# Side-chain replacements in a nanobody against an Hpt domain protein

A binder at this site must cover exposed leucine and methionine side chains while accommodating the charged residues beside them on a largely helical surface. The target is an Hpt domain-containing protein from Pseudomonadaceae, and the binder is a 123-residue nanobody.

Target sequence: MPDLPMDLDPVVQSTLRELMQDDYPLLLDTFIQDGKKRLATLASSLERQHWDTFRQAAHSFKGSCGNMGAEALQYACERAEQAGLHGDAEVASQCYLEMRELFQRVQLRLER

Starting nanobody: QLQLVESGGGLVQPGGSLRLSCEASGFISSDLLTGWYRQAPGKQRELVAFISDIGAASYADSVKGRFTISRDNAKNTVYLQMNSLRPEDTAIYYCAKIRLTPRDGIPSITFYWGKGTPVTVSS

The two are predicted to dock like this:
Amino acid sequence: MPDLPMDLDPVVQSTLRELMQDDYPLLLDTFIQDGKKRLATLASSLERQHWDTFRQAAHSFKGSCGNMGAEALQYACERAEQAGLHGDAEVASQCYLEMRELFQRVQLRLER
Amino acid sequence: QLQLVESGGGLVQPGGSLRLSCEASGFISSDLLTGWYRQAPGKQRELVAFISDIGAASYADSVKGRFTISRDNAKNTVYLQMNSLRPEDTAIYYCAKIRLTPRDGIPSITFYWGKGTPVTVSS
């Protein structure tokens, strides 16, 4: 059975909790607010087919997801970045919908 | 090396406003998260607000609705607009920039601190 990328790496999260202590809840909230803004940018740039904007937003979101241990979402961001680089609207749309779903799953895990 | 300089602190009456600035100089990476912290006499330093490089902001409950964190990337400056100030807001306010650095999937955190700017809210 192949290993699937994690929605949220629990080792990364437990380490962040230890290092940030009382600041950890605001780190999480900042990540969530940041992700919502990036998804909004991805949606609008996809609709307008502004591919450089789409690619840059996906690239930046990939880095943020990596820092927080959102492995599956990070991988989806990489695929979205490639779709934006090539101007592939169909793949970009599929990646966006996947990122939205994966981000919702991450948000639910962080809010528990 | 990264240097952070806070300004804008001072003495203000309850209900008043102040705008703090945190200007960064030296090597600046776009992946840094910026926070305002404060430390009142005899208390632990506490986080007041965070802002990401794209302007996503979060606030401690004690300041939500009264304080606004914002940024001007062209000036490498982060601001804290403080309105409706209360005596309990009296503290030294510190700017911090924070880098999360993955290491084999385990994060490491580096803090870069300013010197602080004092704020006193008193009649």

All structures and outcomes here are computational predictions, not laboratory measurements. Numbering runs sequentially along each chain and follows no antibody scheme. Each mutant is made from and compared with the current lead, initially the starting nanobody.

## Pro107→Tyr

Pro107→Tyr in CDR3 is predicted to bind far worse. Proline rests against target Val12 and Thr15. Tyrosine keeps those contacts and hydrogen-bonds to the backbone of target Gly66, while the binder's Gly55 backbone gains a bond to target Lys37. These contacts do not explain the loss.

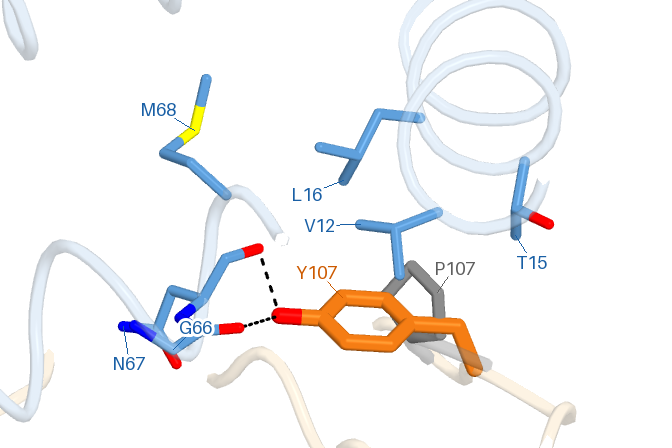
Pro107→Tyr, with the old side chain gray, the new one orange and target residues, including Val12, Thr15 and Gly66, blue. In every panel, a dashed line is a polar contact in that particular model; the text goes by what most predictions agree on, which may be fewer bonds.

## Ala56→Asp and Gly105→Met

Pairing Ala56→Asp in CDR2 with Gly105→Met in CDR3 gives a large predicted loss, with no reliable placement of the nanobody. Ala56 lies against target Gln33, Asp34 and Lys37, whereas Gly105 has no consistent partner. Repulsion between the new carboxylate and target Asp34 is plausible, although the methionine may also contribute.

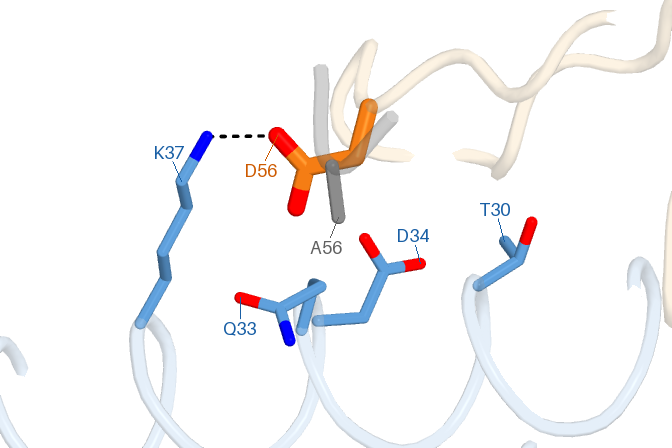
Ala56→Asp beside target Thr30, Gln33, Asp34 and Lys37.

## Phe111→Tyr

Predicted affinity rises with Phe111→Tyr in CDR3, and this mutant becomes the current lead. Phenylalanine only grazes target Met20, while tyrosine also brushes Asp23. Its hydroxyl may suit this acidic edge, though the contacts are faint.

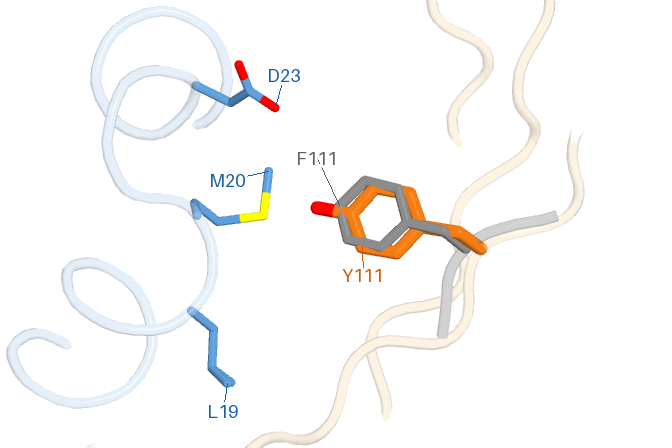
Phe111→Tyr near target Leu19, Met20 and Asp23.

## Ser58→Thr

Ser58→Thr in CDR2 comes out far behind in the prediction. Serine fits against target Asp29 and Thr30 and hydrogen-bonds to both, including the Thr30 backbone. Threonine retains the hydroxyl, yet the mutant has no dependable binding geometry, suggesting too little room for the added methyl group.

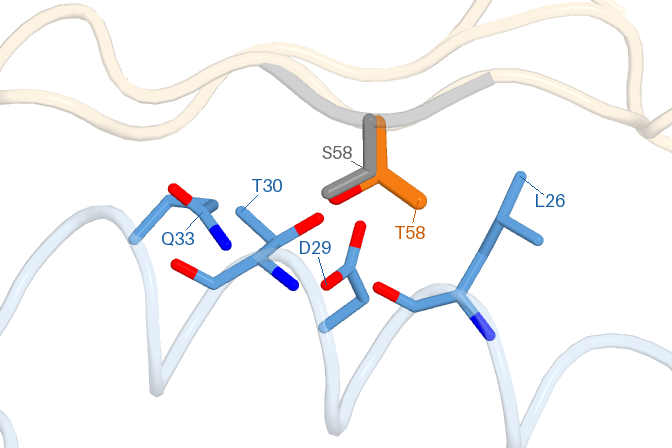
Ser58→Thr laid onto the earlier design's pose, with target Leu26, Asp29, Thr30 and Gln33.

## Pro107→Ala and Tyr111→Gly

With Pro107→Ala and Tyr111→Gly, predicted affinity falls steeply and the nanobody's position becomes uncertain. In the current lead, Pro107 covers target Val12, Thr15 and Leu16, and Tyr111 skims Met20 and Asp23. Both replacements remove surface and may loosen CDR3, so their effects cannot be separated.

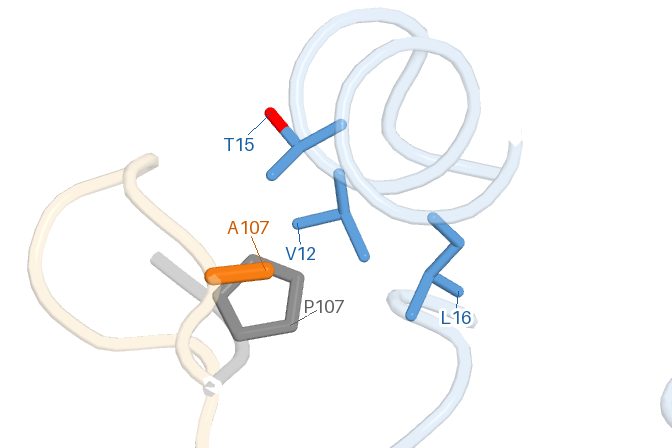
Pro107→Ala facing target Val12, Thr15 and Leu16.

## Pro107→Lys

The Pro107→Lys mutant is predicted to bind worse. Lysine still meets target Val12 and Thr15 but gives up Leu16. A flexible, charged chain probably suits this mostly nonpolar patch less well than proline's compact ring.

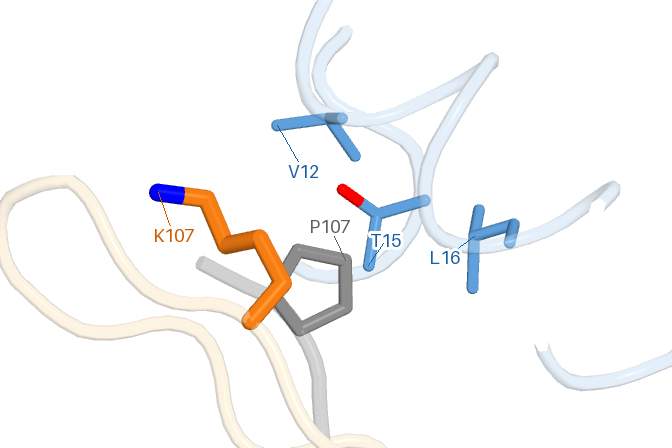
Pro107→Lys alongside target Val12, Thr15 and Leu16.

## Ser108→Asp and Ile109→Arg

A large predicted loss follows Ser108→Asp with Ile109→Arg in CDR3. Position 108 stays at the fringe of target Leu19. Ile109 covers target Leu19 and Met20, whereas arginine keeps Leu19, bonding to its backbone, and leaves Met20. Binder Pro107 also loses target Val12 and Leu16. Reduced nonpolar packing may outweigh a new salt bridge between binder Arg103 and target Glu71.

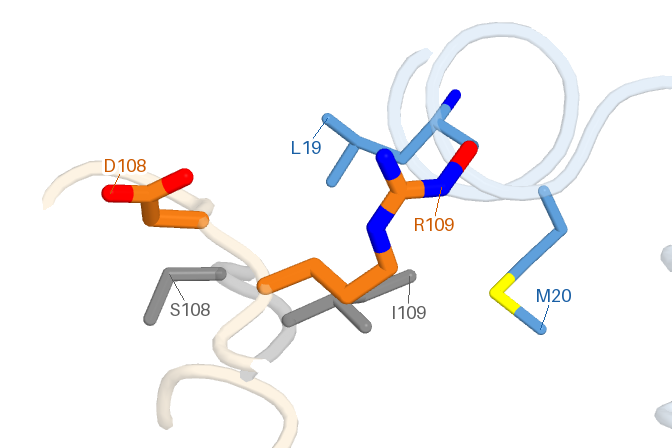
Ser108→Asp and Ile109→Arg near target Leu19 and Met20.

## Asp53→Lys and Ile54→Tyr

The CDR2 mutant carrying Asp53→Lys and Ile54→Tyr is predicted to bind far worse and has no well-defined docking. Asp53 forms a salt bridge with target Arg38, despite lying near the like-charged Asp34, and Ile54 contacts target Asp34, Lys37 and Arg38. Charge reversal, aromatic bulk or both could be responsible.

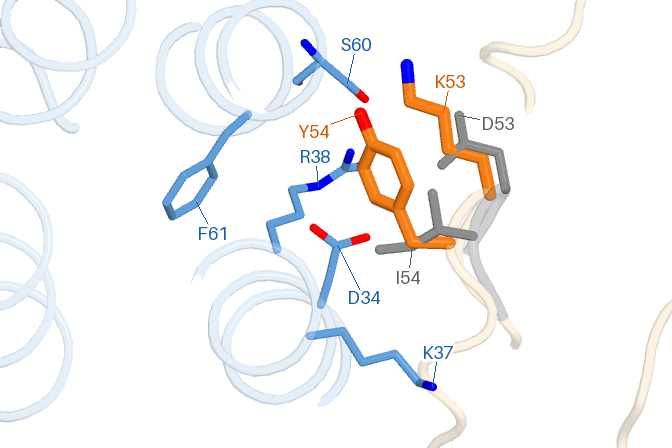
Asp53→Lys and Ile54→Tyr laid onto the earlier design's pose, near target Asp34, Lys37 and Arg38.

## Ile54→Ala

Ile54→Ala leaves predicted affinity about the same and is not kept. Packing against target Asp34, Lys37 and Arg38 fades to a light touch, while binder Leu100 gains contact with target Leu16. Isoleucine's bulk appears dispensable here.

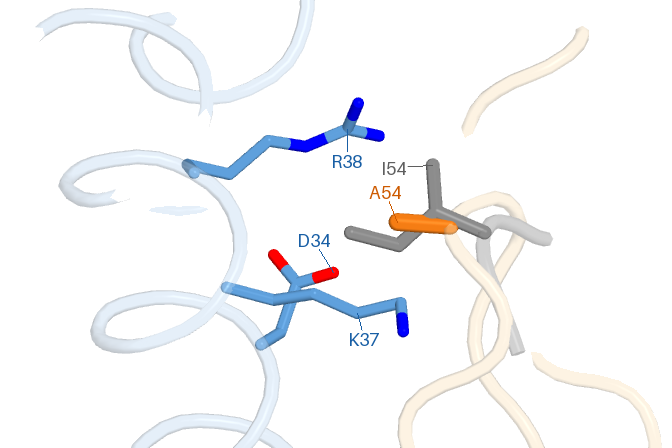
Ile54→Ala beside target Asp34, Lys37 and Arg38.

## Ile109→Val and Tyr111→Arg

Ile109→Val with Tyr111→Arg comes out ahead in the prediction and becomes the current lead. The smaller valine preserves contact with target Leu19 and Met20. Arginine forms a salt bridge with target Asp23, which tyrosine only brushes. That charge pairing is a plausible source of the gain, but neither replacement is tested alone.

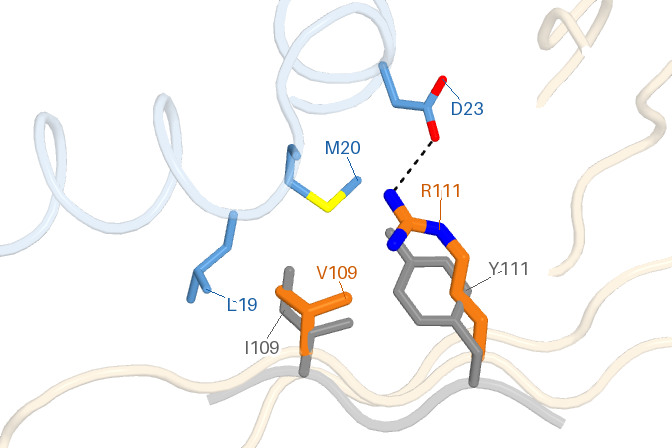
Ile109→Val and Tyr111→Arg with target Leu19, Met20 and Asp23.

## Ile54→Gln

The prediction is essentially level for Ile54→Gln, so isoleucine stays. Glutamine keeps contact with target Asp34 and Arg38 but not Lys37. These charged surroundings seem to accept a polar side chain as readily as an aliphatic one.

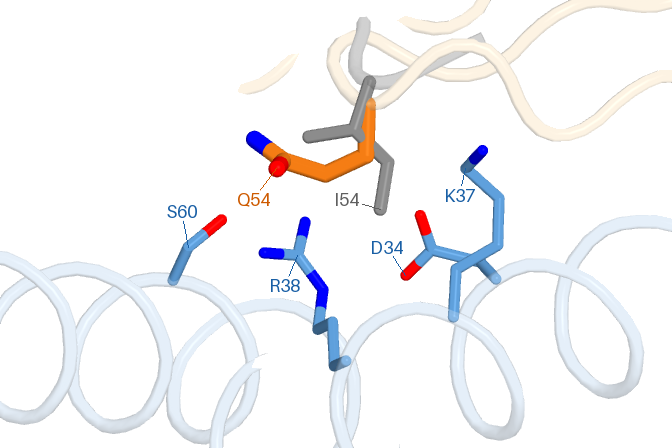
Ile54→Gln near target Asp34, Lys37, Arg38 and Ser60.

## Ser58→Ala and Arg111→Tyr

Predicted affinity falls when Ser58→Ala accompanies Arg111→Tyr. Alanine sits against target Asp29 and Thr30 but lacks serine's hydrogen bond to Thr30. Tyrosine exchanges the salt bridge with target Asp23 for a hydrogen bond. Either change in polar bonding could account for the loss.

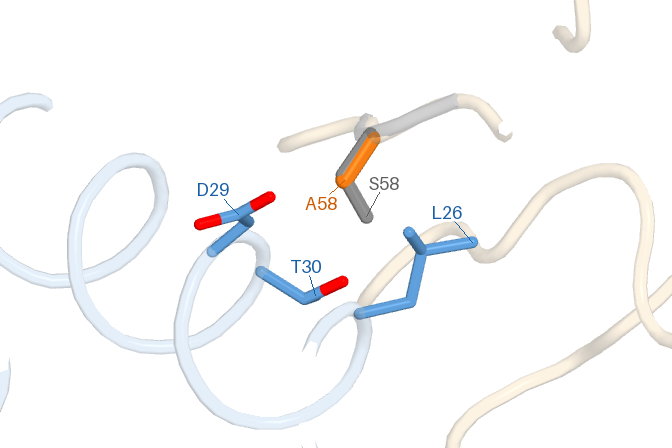
Ser58→Ala beside target Leu26, Asp29 and Thr30.

## Ser52→Asn

Ser52→Asn in CDR2 produces a large predicted loss. Asparagine keeps serine's hydrogen bond to target Asp34 but not its close packing. Binder Phe50 loses target Thr30, and binder Asp53 and Ile54 disengage from Asp34. The longer side chain may push CDR2 away from the helix.

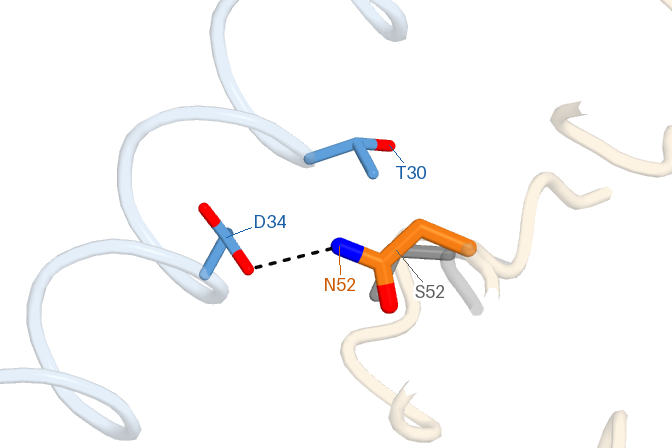
Ser52→Asn facing target Thr30 and Asp34.

## Pro102→Asn

Pro102→Asn in CDR3 is predicted to bind better and joins the current lead. Proline scarcely reaches target Asn67. Asparagine settles against it, bonds to it through the binder backbone, and hydrogen-bonds to the backbone of target Gly66. Binder Leu100 also gains contact with target Leu16 and a backbone bond to Asn67. Unlike proline, asparagine offers hydrogen-bond donors, which probably help seat the loop.

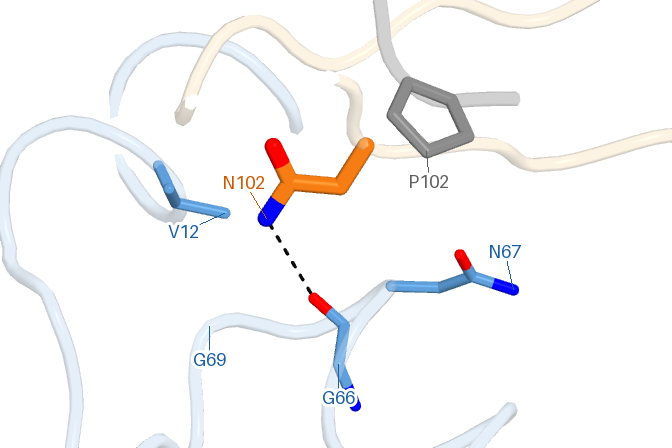
Pro102→Asn near target Val12, Gly66, Asn67 and Gly69.

## Leu100→Ile and Arg111→Asn

Together, Leu100→Ile and Arg111→Asn in CDR3 are neutral in the prediction and are not carried forward. Isoleucine retains contact with target Leu27 and the backbone bond to Asn67, but no longer rests against Leu16 or Asn67. Asn111 loses the salt bridge to target Asp23. The contacts leave this tie unexplained, though it suggests that the bridge is not essential.

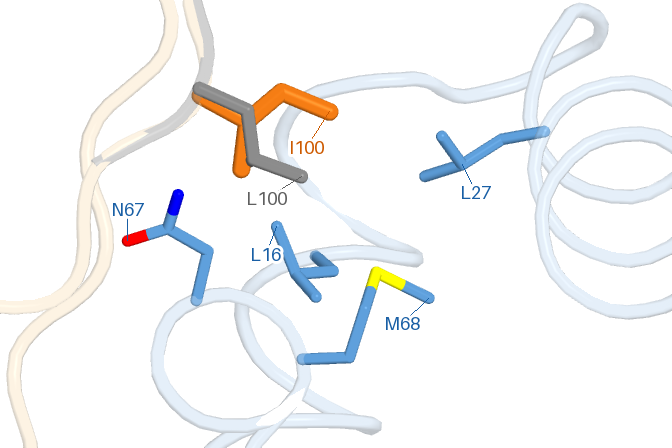
Leu100→Ile among target Leu16, Leu27, Asn67 and Met68.

## Ile54→Val and Val109→Gly

Ile54→Val with Val109→Gly comes out far behind in the prediction. Val54 keeps target Arg38 but loses Asp34 and Lys37, while Gly109 abandons target Met20 and hardly reaches Leu19. Because position 54 tolerates alanine and glutamine, the missing side chain at 109 is the likelier cause.

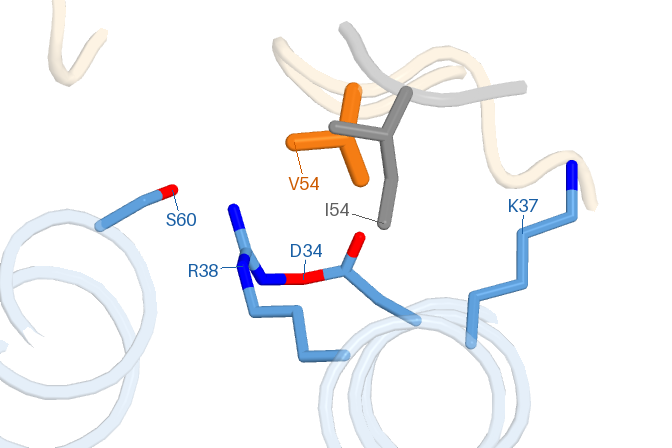
Ile54→Val beside target Asp34, Lys37, Arg38 and Ser60.

## Thr101→Ser

Predicted affinity holds about steady with Thr101→Ser in CDR3, and the current lead stands. Both side chains only graze target Asn67. Binder Leu100 loses target Leu16, and binder Asn102 loses its backbone bond to Asn67, without evident cost.

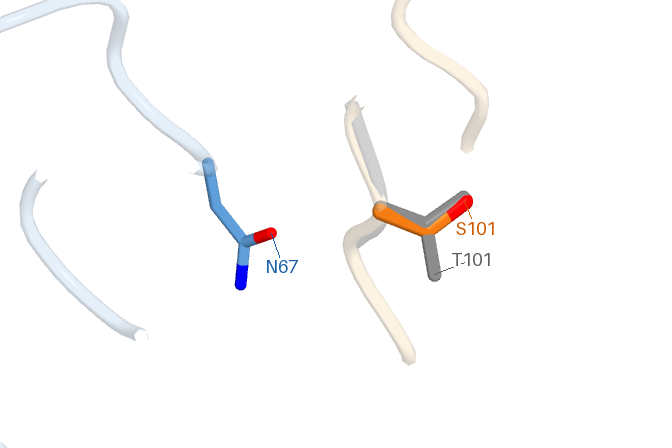
Thr101→Ser next to target Asn67.

## The resulting design and the target's preferences

The best design carries Pro102→Asn, Ile109→Val and Phe111→Arg. It is predicted to bind far better than the starting nanobody, with a confidently modelled interface.

Final nanobody: QLQLVESGGGLVQPGGSLRLSCEASGFISSDLLTGWYRQAPGKQRELVAFISDIGAASYADSVKGRFTISRDNAKNTVYLQMNSLRPEDTAIYYCAKIRLTNRDGIPSVTRYWGKGTPVTVSS

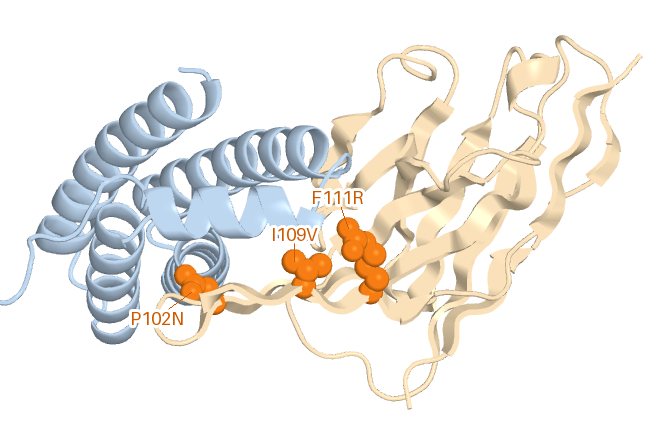
The final complex, with the target pale blue, the binder pale orange and side chains that differ from the start as orange spheres.

The predictions favor nonpolar cover over the target's hydrophobic patch: a compact proline at binder position 107 against Val12, Thr15 and Leu16, a branched aliphatic residue at 109 against Leu19 and Met20, and another at 100 against Leu27. Binder Leu47 and Phe50 extend that cover and Tyr37 bonds to target Asp23, although none of these is varied.

Around this core, the predictions favor small residues facing the target helix from Asp29 to Lys37, namely binder Ser52, Ala56 and Ser58, with Asp53 opposite target Arg38. Asparagine at binder position 102 suits target Gly66 and Asn67, and arginine at 111 suits target Asp23 without appearing indispensable. Binder positions 54 and 101 allow some variation. The changes to avoid are enlarging Ser52 or Ser58 and replacing Pro107. On the weaker evidence of paired replacements, the predictions also disfavor glycine or arginine at 109 and new like charges opposite target Asp34 or Arg38.